User: A tyrosine flanked by two lysines sits on a strand of my target, a dienelactone hydrolase domain-containing protein from Agaricomycetes. How does this nanobody meet it?

Target: MPGAKVATLANATGAFDATAGVHPAMWASADAENLKAPIGVFPSKDENEEEFEKFMEIANKKPFASKNKYKRYPTQIHGWAAARADLSDPENLKQYEDVYTELSHFFKNALA

Starting nanobody: QVQLVESGGGLVQAEGSLRLSCLVSGDIDNIYYMGWYRQAPGKQREFVARIYDDDDLEYADSVRGRFTISKDNSKKTLYLQMGSLQPEDTAVYYCRLFARSSYWGQGTQVTVSS

A model of the two together, with the target as the first chain:
Amino acid sequence: MPGAKVATLANATGAFDATAGVHPAMWASADAENLKAPIGVFPSKDENEEEFEKFMEIANKKPFASKNKYKRYPTQIHGWAAARADLSDPENLKQYEDVYTELSHFFKNALA
Amino acid sequence: QVQLVESGGGLVQAEGSLRLSCLVSGDIDNIYYMGWYRQAPGKQREFVARIYDDDDLEYADSVRGRFTISKDNSKKTLYLQMGSLQPEDTAVYYCRLFARSSYWGQGTQVTVSS
Repeated sequence: MPGAKVATLANATGAFDATAGVHPAMWASADAENLKAPIGVFPSKDENEEEFEKFMEIANKKPFASKNKYKRYPTQIHGWAAARADLSDPENLKQYEDVYTELSHFFKNALA
Repeated sequence: QVQLVESGGGLVQAEGSLRLSCLVSGDIDNIYYMGWYRQAPGKQREFVARIYDDDDLEYADSVRGRFTISKDNSKKTLYLQMGSLQPEDTAVYYCRLFARSSYWGQGTQVTVSS
């Protein structure tokens, strides 16, 4: 996963109209300083809560703040929506479906 | 301007119950969550419970099964029903709204006697 920060780095280029991170690893709150478009942030229990709230506070100083999205998934681990998914586990399946629904809503709102 | 006003705190015996309320006033857009935090004497403020904008709930391990967070959108009020209270729950309880900005109430004291 060479793109642990891909969503924040891509956003900072100005080439994208919105980006999002699900169970984002290795993001620092300061990475939000360079955002140029709305960002959706969907951490698991494994991502540092205080660091991502600071990230959102910085992101929300930008003109696109009303289109940013944040929701934490405290029952899920890093990778729950990807390589570490276990869709035979009813709770993982429920949260897997929820985060993809939230992503769809985020992009629809941000790109409108 | 957004304001959060907590009420419902007080003195209660161990194993007792209290219900906290947080009245929200002002125009609020893009709420990520509303929640309760607490700060005991000499300790850092800690998370208690939150309710996300899609109504999903999260609880700290120390209160899971004893506390219930809820909201009433028509009254613009967030609630915390606290049961099976213990002396360790003694703290100032703060309402928080996490949205475009972070808003905090002034807090309400909860004291649980043994």

Advisor: That residue, target Tyr70, touches the binder's Tyr32 and Tyr33 in CDR1 and Phe98 in CDR3. Acidic CDR2 residues pair with target Lys71 and Arg72, while binder Arg50 and Arg96 pair with Glu49 and Glu53 on a target helix. All structures and binding effects here come from computation, not measurement.

User: Suppose someone swaps in Asn30Ser, Tyr32Pro, Asp53Thr and Phe98Leu. Is that an upgrade for binding?

Advisor: No, a predicted downgrade. In the working design, Tyr32 lies against target Met56, Asn60, Lys69 and Tyr70, and Phe98 against target Glu53 and Tyr70. The candidate has no reliable pose, so the cost of removing both rings is only an inference.

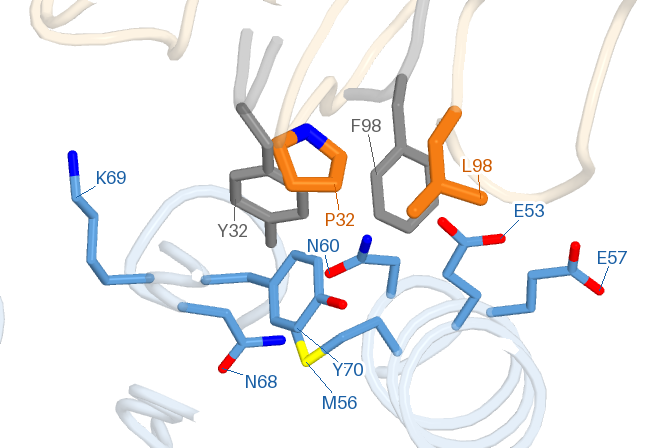
Tyr32Pro and Phe98Leu near target Met56 and Tyr70, with old side chains gray, new ones orange and target residues blue. In every panel, a dashed line is a polar contact in that particular model; some don't hold up in repeat predictions, and the text doesn't count them.

User: Does combining Tyr32Ile, Asp53Tyr, Asp54Glu and Phe98Trp improve binding?

Advisor: No, it makes predicted binding far worse. Isoleucine offers less surface than binder Tyr32, and tryptophan may crowd Phe98's place beside target Tyr70, but the new contacts are too uncertain to tell.

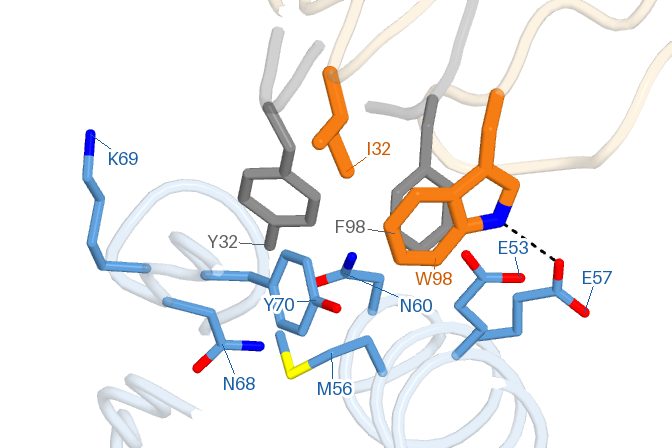
Phe98Trp and Tyr32Ile beside target Glu53, Met56 and Tyr70.

User: Explain what Tyr32Gln, Asp53Ile, Asp54Glu and Ala99Gly do to binding.

Advisor: They impair modelled binding. Binder Asp53 and Ala99 only graze target Lys69 and Asn60, respectively, so Tyr32 has more packing to lose. Glycine may also loosen CDR3, though no dependable structure confirms either idea.

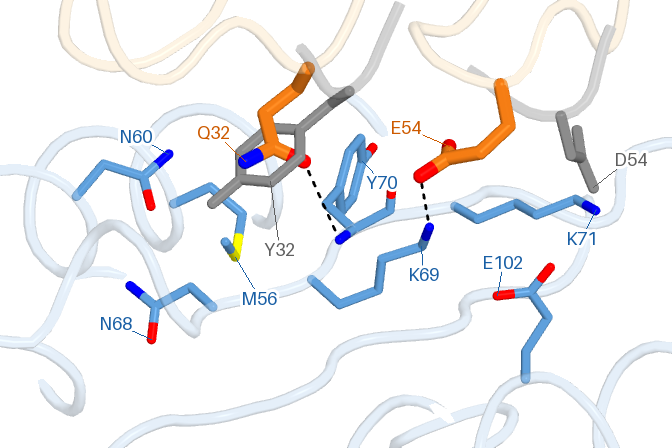
Tyr32Gln and Asp54Glu with target Asn60, Tyr70 and Lys71.

User: Is binding enhanced by the Tyr32Phe, Tyr33Leu, Asp54Arg and Arg100Lys candidate?

Advisor: No, it is predicted to be greatly diminished. The swaps remove the hydroxyls of two tyrosines that hydrogen-bond to target Asn60 and Glu53. They also reverse the charge of binder Asp54, a salt-bridge partner of target Lys71. Either could matter, but the candidate's placement is unresolved.

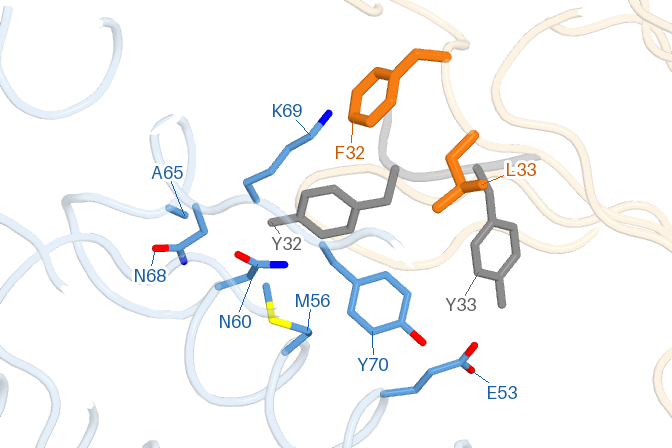
Tyr32Phe and Tyr33Leu laid onto the working design's pose, near target Glu53, Asn60 and Tyr70.

User: Imagine the working design with only Asn30Asp, Asp53Gly, Asp56His and Arg96Ser changed. How does its affinity compare?

Advisor: Its expected affinity is lower. Binder Asp56 normally bridges to target Lys71, and Arg96 to target Glu53. The aromatic residues all remain, yet no convincing pose emerges, which suggests that these charge pairs may contribute too.

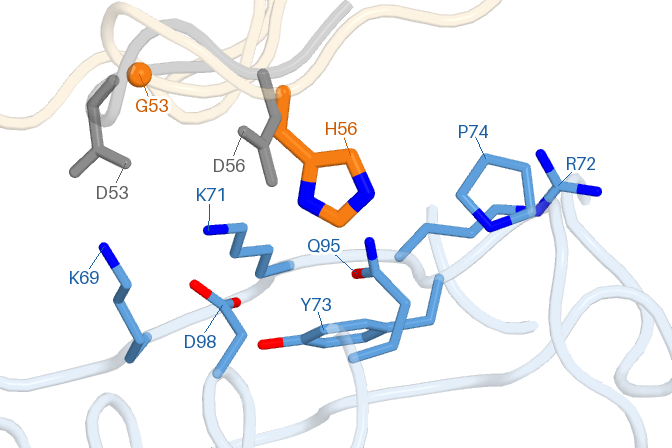
Asp56His and Asp53Gly near target Lys69, Lys71 and Asp98.

User: Would Tyr32Leu, Tyr33Leu, Asp53Asn and Arg100Lys be an upgrade?

Advisor: No, a large computed downgrade. Leucines are hydrophobic, but lack the flat faces and hydrogen-bonding groups of the two CDR1 tyrosines around target Tyr70. That is a plausible cause, with no trustworthy pose to check it against.

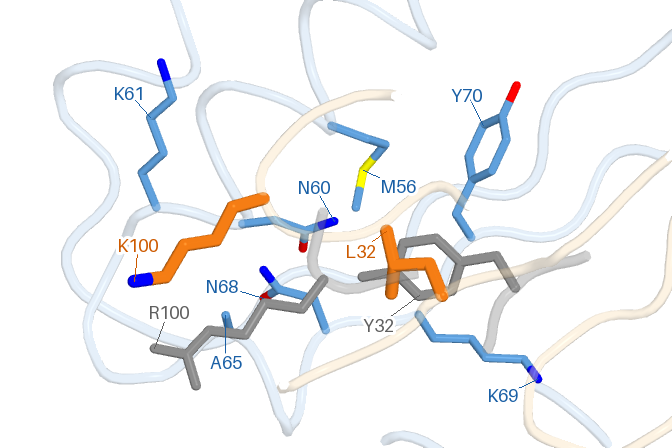
Tyr32Leu and Arg100Lys near target Asn60, Ala65 and Tyr70.

User: Do Tyr32Arg, Tyr33His and Phe98Ser improve binding?

Advisor: No, predicted binding is much worse. All three binder residues resting on target Tyr70 become charged or more polar, probably stripping away its hydrophobic cover. Where the replacements settle is unclear.

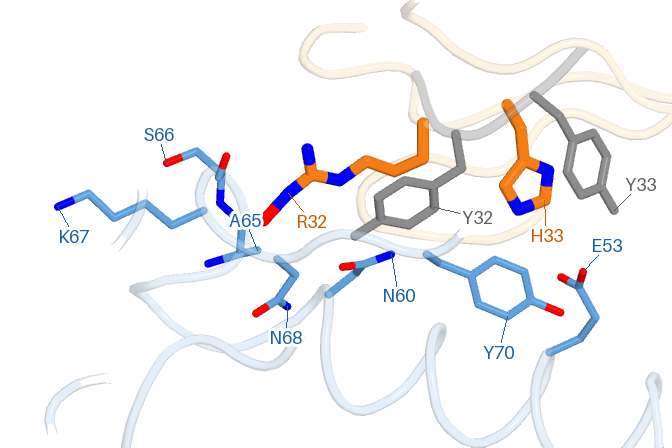
Tyr32Arg and Tyr33His with target Glu53, Asn60 and Tyr70.

User: What do Asn30Asp, Tyr52Phe, Asp54Ser and Ser102Gly do to binding?

Advisor: They leave modelled binding about unchanged, so the starting nanobody remains the working design. In CDR2, Ser54 replaces the salt bridge to target Lys71 with a hydrogen bond, and removes a negative charge near target Asp98 and Glu102. Phe52 still rests on target Arg72 but leaves Lys71.

Elsewhere, binder Asp30 only brushes target Ser66, while Gly102 gains a backbone hydrogen bond to target Glu57, and binder Tyr37 bonds to target Glu49. Gains and losses appear to cancel.

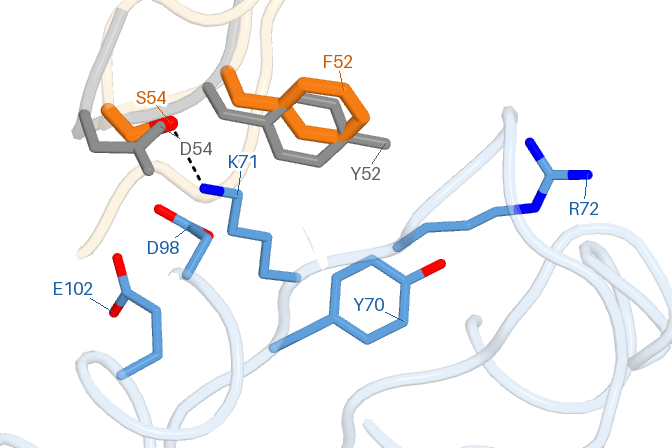
Asp54Ser and Tyr52Phe beside target Lys71 and Arg72.

User: Is binding enhanced by Arg50Val, Arg96Lys, Phe98Trp and Arg100Ser?

Advisor: No, it is sharply diminished in the prediction. Valine cannot keep Arg50's salt bridge to target Glu49, and the swaps at 96 and 98 reshape two partners of target Glu53. The candidate cannot be placed reliably, and no single swap can be blamed.

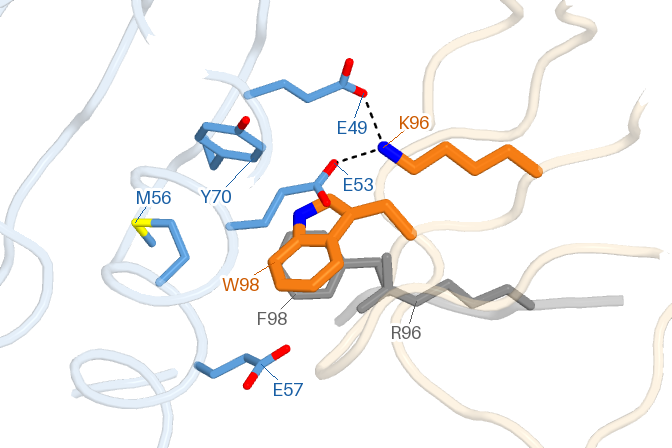
Phe98Trp and Arg96Lys near target Glu49, Glu53 and Tyr70.

User: Picture a version differing only by Tyr32Arg, Tyr33Asp, Asp54Trp and Phe98Arg. How does its affinity compare?

Advisor: Computed affinity is far lower than the working design's. Charges replace the three rings around target Tyr70, and tryptophan removes an acid paired with target Lys71. Burying those charges would probably be costly, although the new arrangement is uncertain.

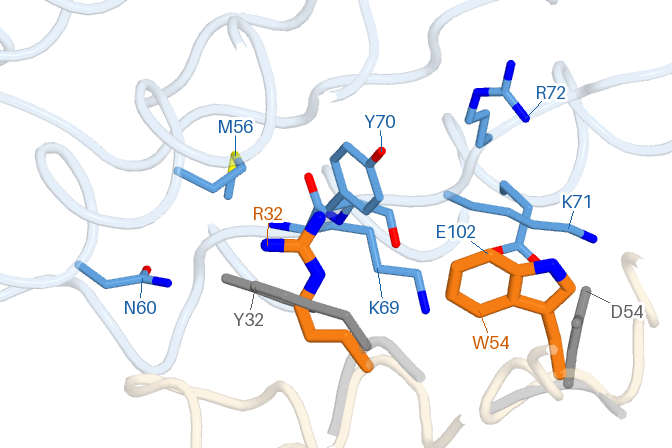
Tyr32Arg and Asp54Trp laid onto the working design's pose, near target Met56, Tyr70 and Lys71.

User: Suppose the swaps are Tyr32Trp, Tyr33Glu, Tyr52Asp and Ser102Ile. Is that an upgrade?

Advisor: Yes, a predicted upgrade, and all four enter the working design. Trp32 gives up tyrosine's hydrogen bond to target Asn60, but its larger ring keeps the same packing partners and adds target Asn68. In CDR3, where serine hardly reaches target Glu57, Ile102 lies against target Glu53 and Glu57 and makes a backbone hydrogen bond to the latter.

The other swaps look less helpful. Glu33 loses tyrosine's packing and hydrogen bond and sits near the like charge of target Glu53, while Asp52 leaves target Arg72 and only skims Lys71. The gains at 32 and 102 may outweigh these losses, but neither is tested alone.

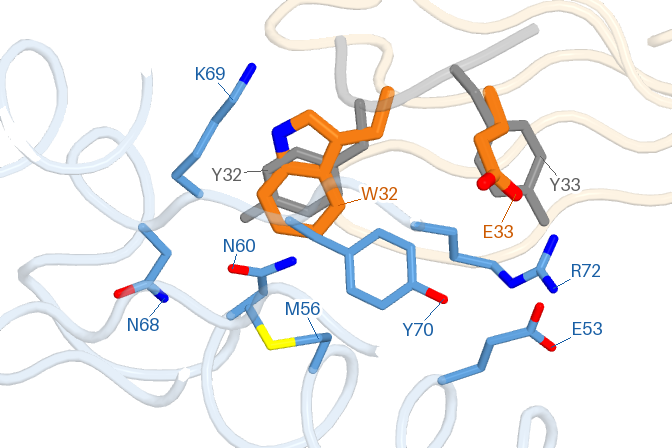
Tyr32Trp and Tyr33Glu with target Glu53, Met56, Asn68 and Tyr70.

User: Does adding Asp29Phe, Asp53Glu and Arg100Asn improve binding?

Advisor: Yes, modelled binding improves, and this candidate becomes the working design. In CDR1, Asp29 has no lasting contact, whereas Phe29 covers target Ala65 and Ser66, whose small side chains plausibly leave room for a ring. Binder Glu53 keeps the salt bridge to target Lys69 that aspartate makes by this stage.

Asn100 loses arginine's backbone hydrogen bond to target Asn60. However, binder Asn30 now bonds to that residue and to the backbone of target Ala65, and binder Ser101 bonds to target Glu57. The benefit may be spread over these additions.

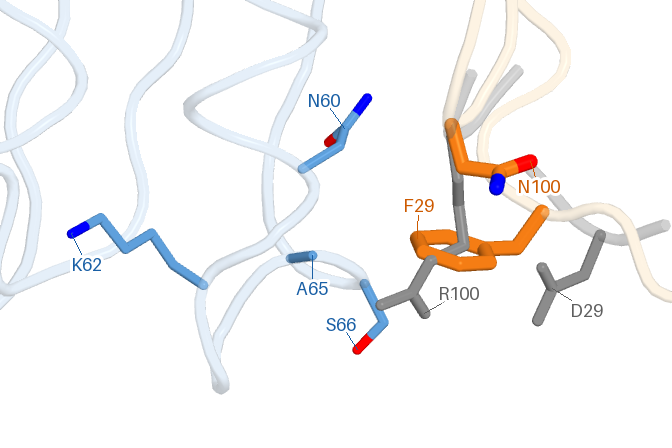
Arg100Asn and Asp29Phe near target Asn60, Ala65 and Ser66.

User: Explain what Phe29Tyr, Trp32Tyr, Asn100Arg and Ile102Leu do to binding.

Advisor: They severely impair predicted binding. Tyr29 fails to hold phenylalanine's contact with target Ala65 and Ser66. Tyr32 regains a hydrogen bond to target Asn60 but loses packing there and on Asn68. Arg100 engages target Asn60 as binder Ala99 loses its bond to it, and Leu102 keeps isoleucine's contacts. Reduced CDR1 packing seems the likeliest cause.

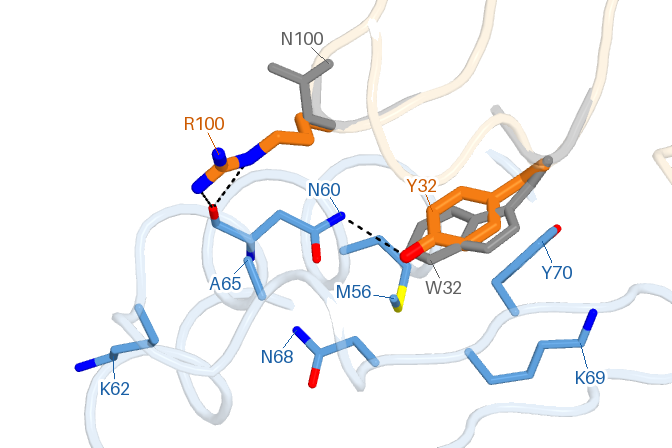
Trp32Tyr and Asn100Arg beside target Asn60, Asn68 and Tyr70.

User: Is binding enhanced by Phe29Gln, Trp32Ile and Ile102Tyr?

Advisor: No, it is expected to fall steeply. The binder loses the rings covering target Ala65 and Tyr70, and tyrosine may be too bulky for Ile102's place against the target helix. Without a credible pose, both explanations are tentative.

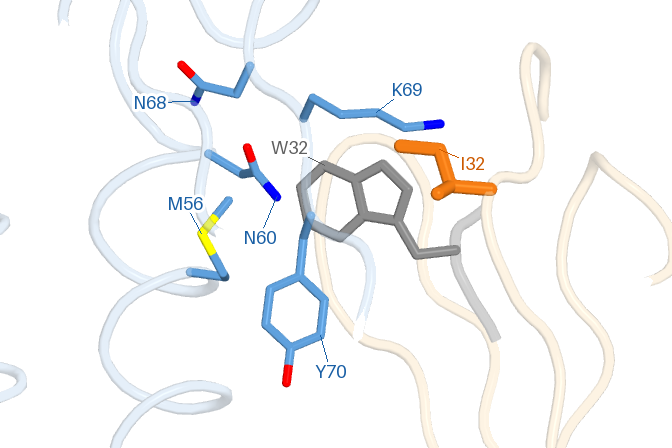
Trp32Ile among target Met56, Asn60, Asn68 and Tyr70.

User: Imagine only Phe29Trp, Asp52Leu, Asp54Ser and Asn100Tyr differ from the working design. How does affinity compare?

Advisor: Predicted affinity is much lower. Larger rings may fit poorly near target Ala65 and Asn60, and CDR2 loses two acids near target Lys71. Asp54Ser also occurs in the earlier neutral candidate, so it need not be harmful itself. With no settled pose, contacts cannot resolve the cause.

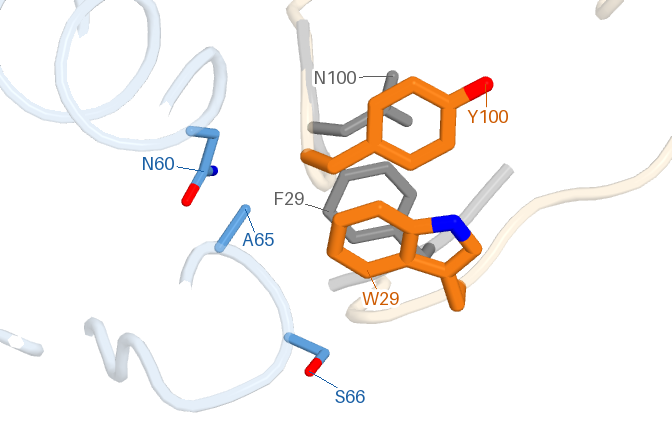
Phe29Trp and Asn100Tyr near target Asn60, Ala65 and Ser66.

User: Would swapping in Phe29Asp, Arg50Ser, Asp52Tyr and Asp54Asn be an upgrade?

Advisor: No, a major downgrade in the prediction. Positions 29 and 52 return to their starting residues, removing the ring on target Ala65 and Ser66. The other swaps remove charges paired with target Glu49 and Lys71. These losses may add up, though the candidate's own contacts are undetermined.

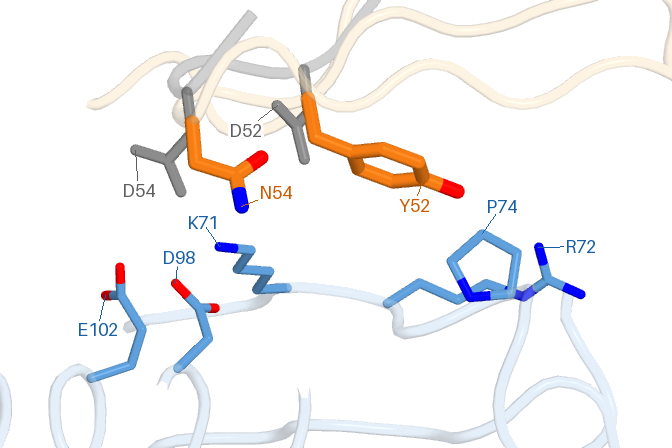
Asp54Asn and Asp52Tyr beside target Lys71 and Arg72.

User: Which design comes out best overall?

Advisor: The working design carrying Asp29Phe, Tyr32Trp, Tyr33Glu, Tyr52Asp, Asp53Glu, Arg100Asn and Ser102Ile. It is predicted to bind far better than the start, with moderate confidence in its interface.

Its sequence: QVQLVESGGGLVQAEGSLRLSCLVSGDIFNIWEMGWYRQAPGKQREFVARIDEDDDLEYADSVRGRFTISKDNSKKTLYLQMGSLQPEDTAVYYCRLFANSIYWGQGTQVTVSS

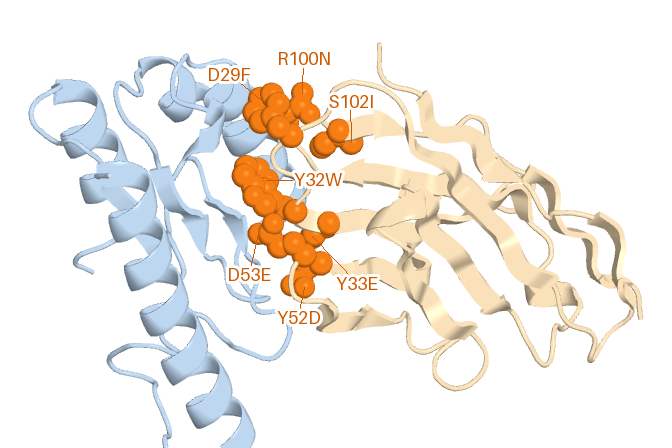
The whole final complex, with the target pale blue, the binder pale orange and side chains that differ from the start as orange spheres.

User: What does this target want from a binder?

Advisor: The predictions favor an aromatic center, with binder Trp32 and Phe98 over target Met56 and Tyr70. Around it, they favor phenylalanine at 29 against target Ala65 and Ser66, and an aliphatic residue such as isoleucine at 102 along target Glu53 and Glu57. Binder Asn30, Ala99 and Ser101 add hydrogen bonds to target Asn60 or Glu57.

They also favor matched charges: binder acids at 53, 54, 56 and 58 facing target Lys69, Lys71 and Arg72, and binder arginines at 50 and 96 facing target Glu49 and Glu53. The binder's Glu33 and Asp52 may simply be passengers.

They argue against a nonaromatic residue at 32, or replacing Phe29, Arg50, Arg96 or Phe98, since every candidate doing so fares worse. Because the swaps always come in groups, these preferences describe combinations more firmly than any single position.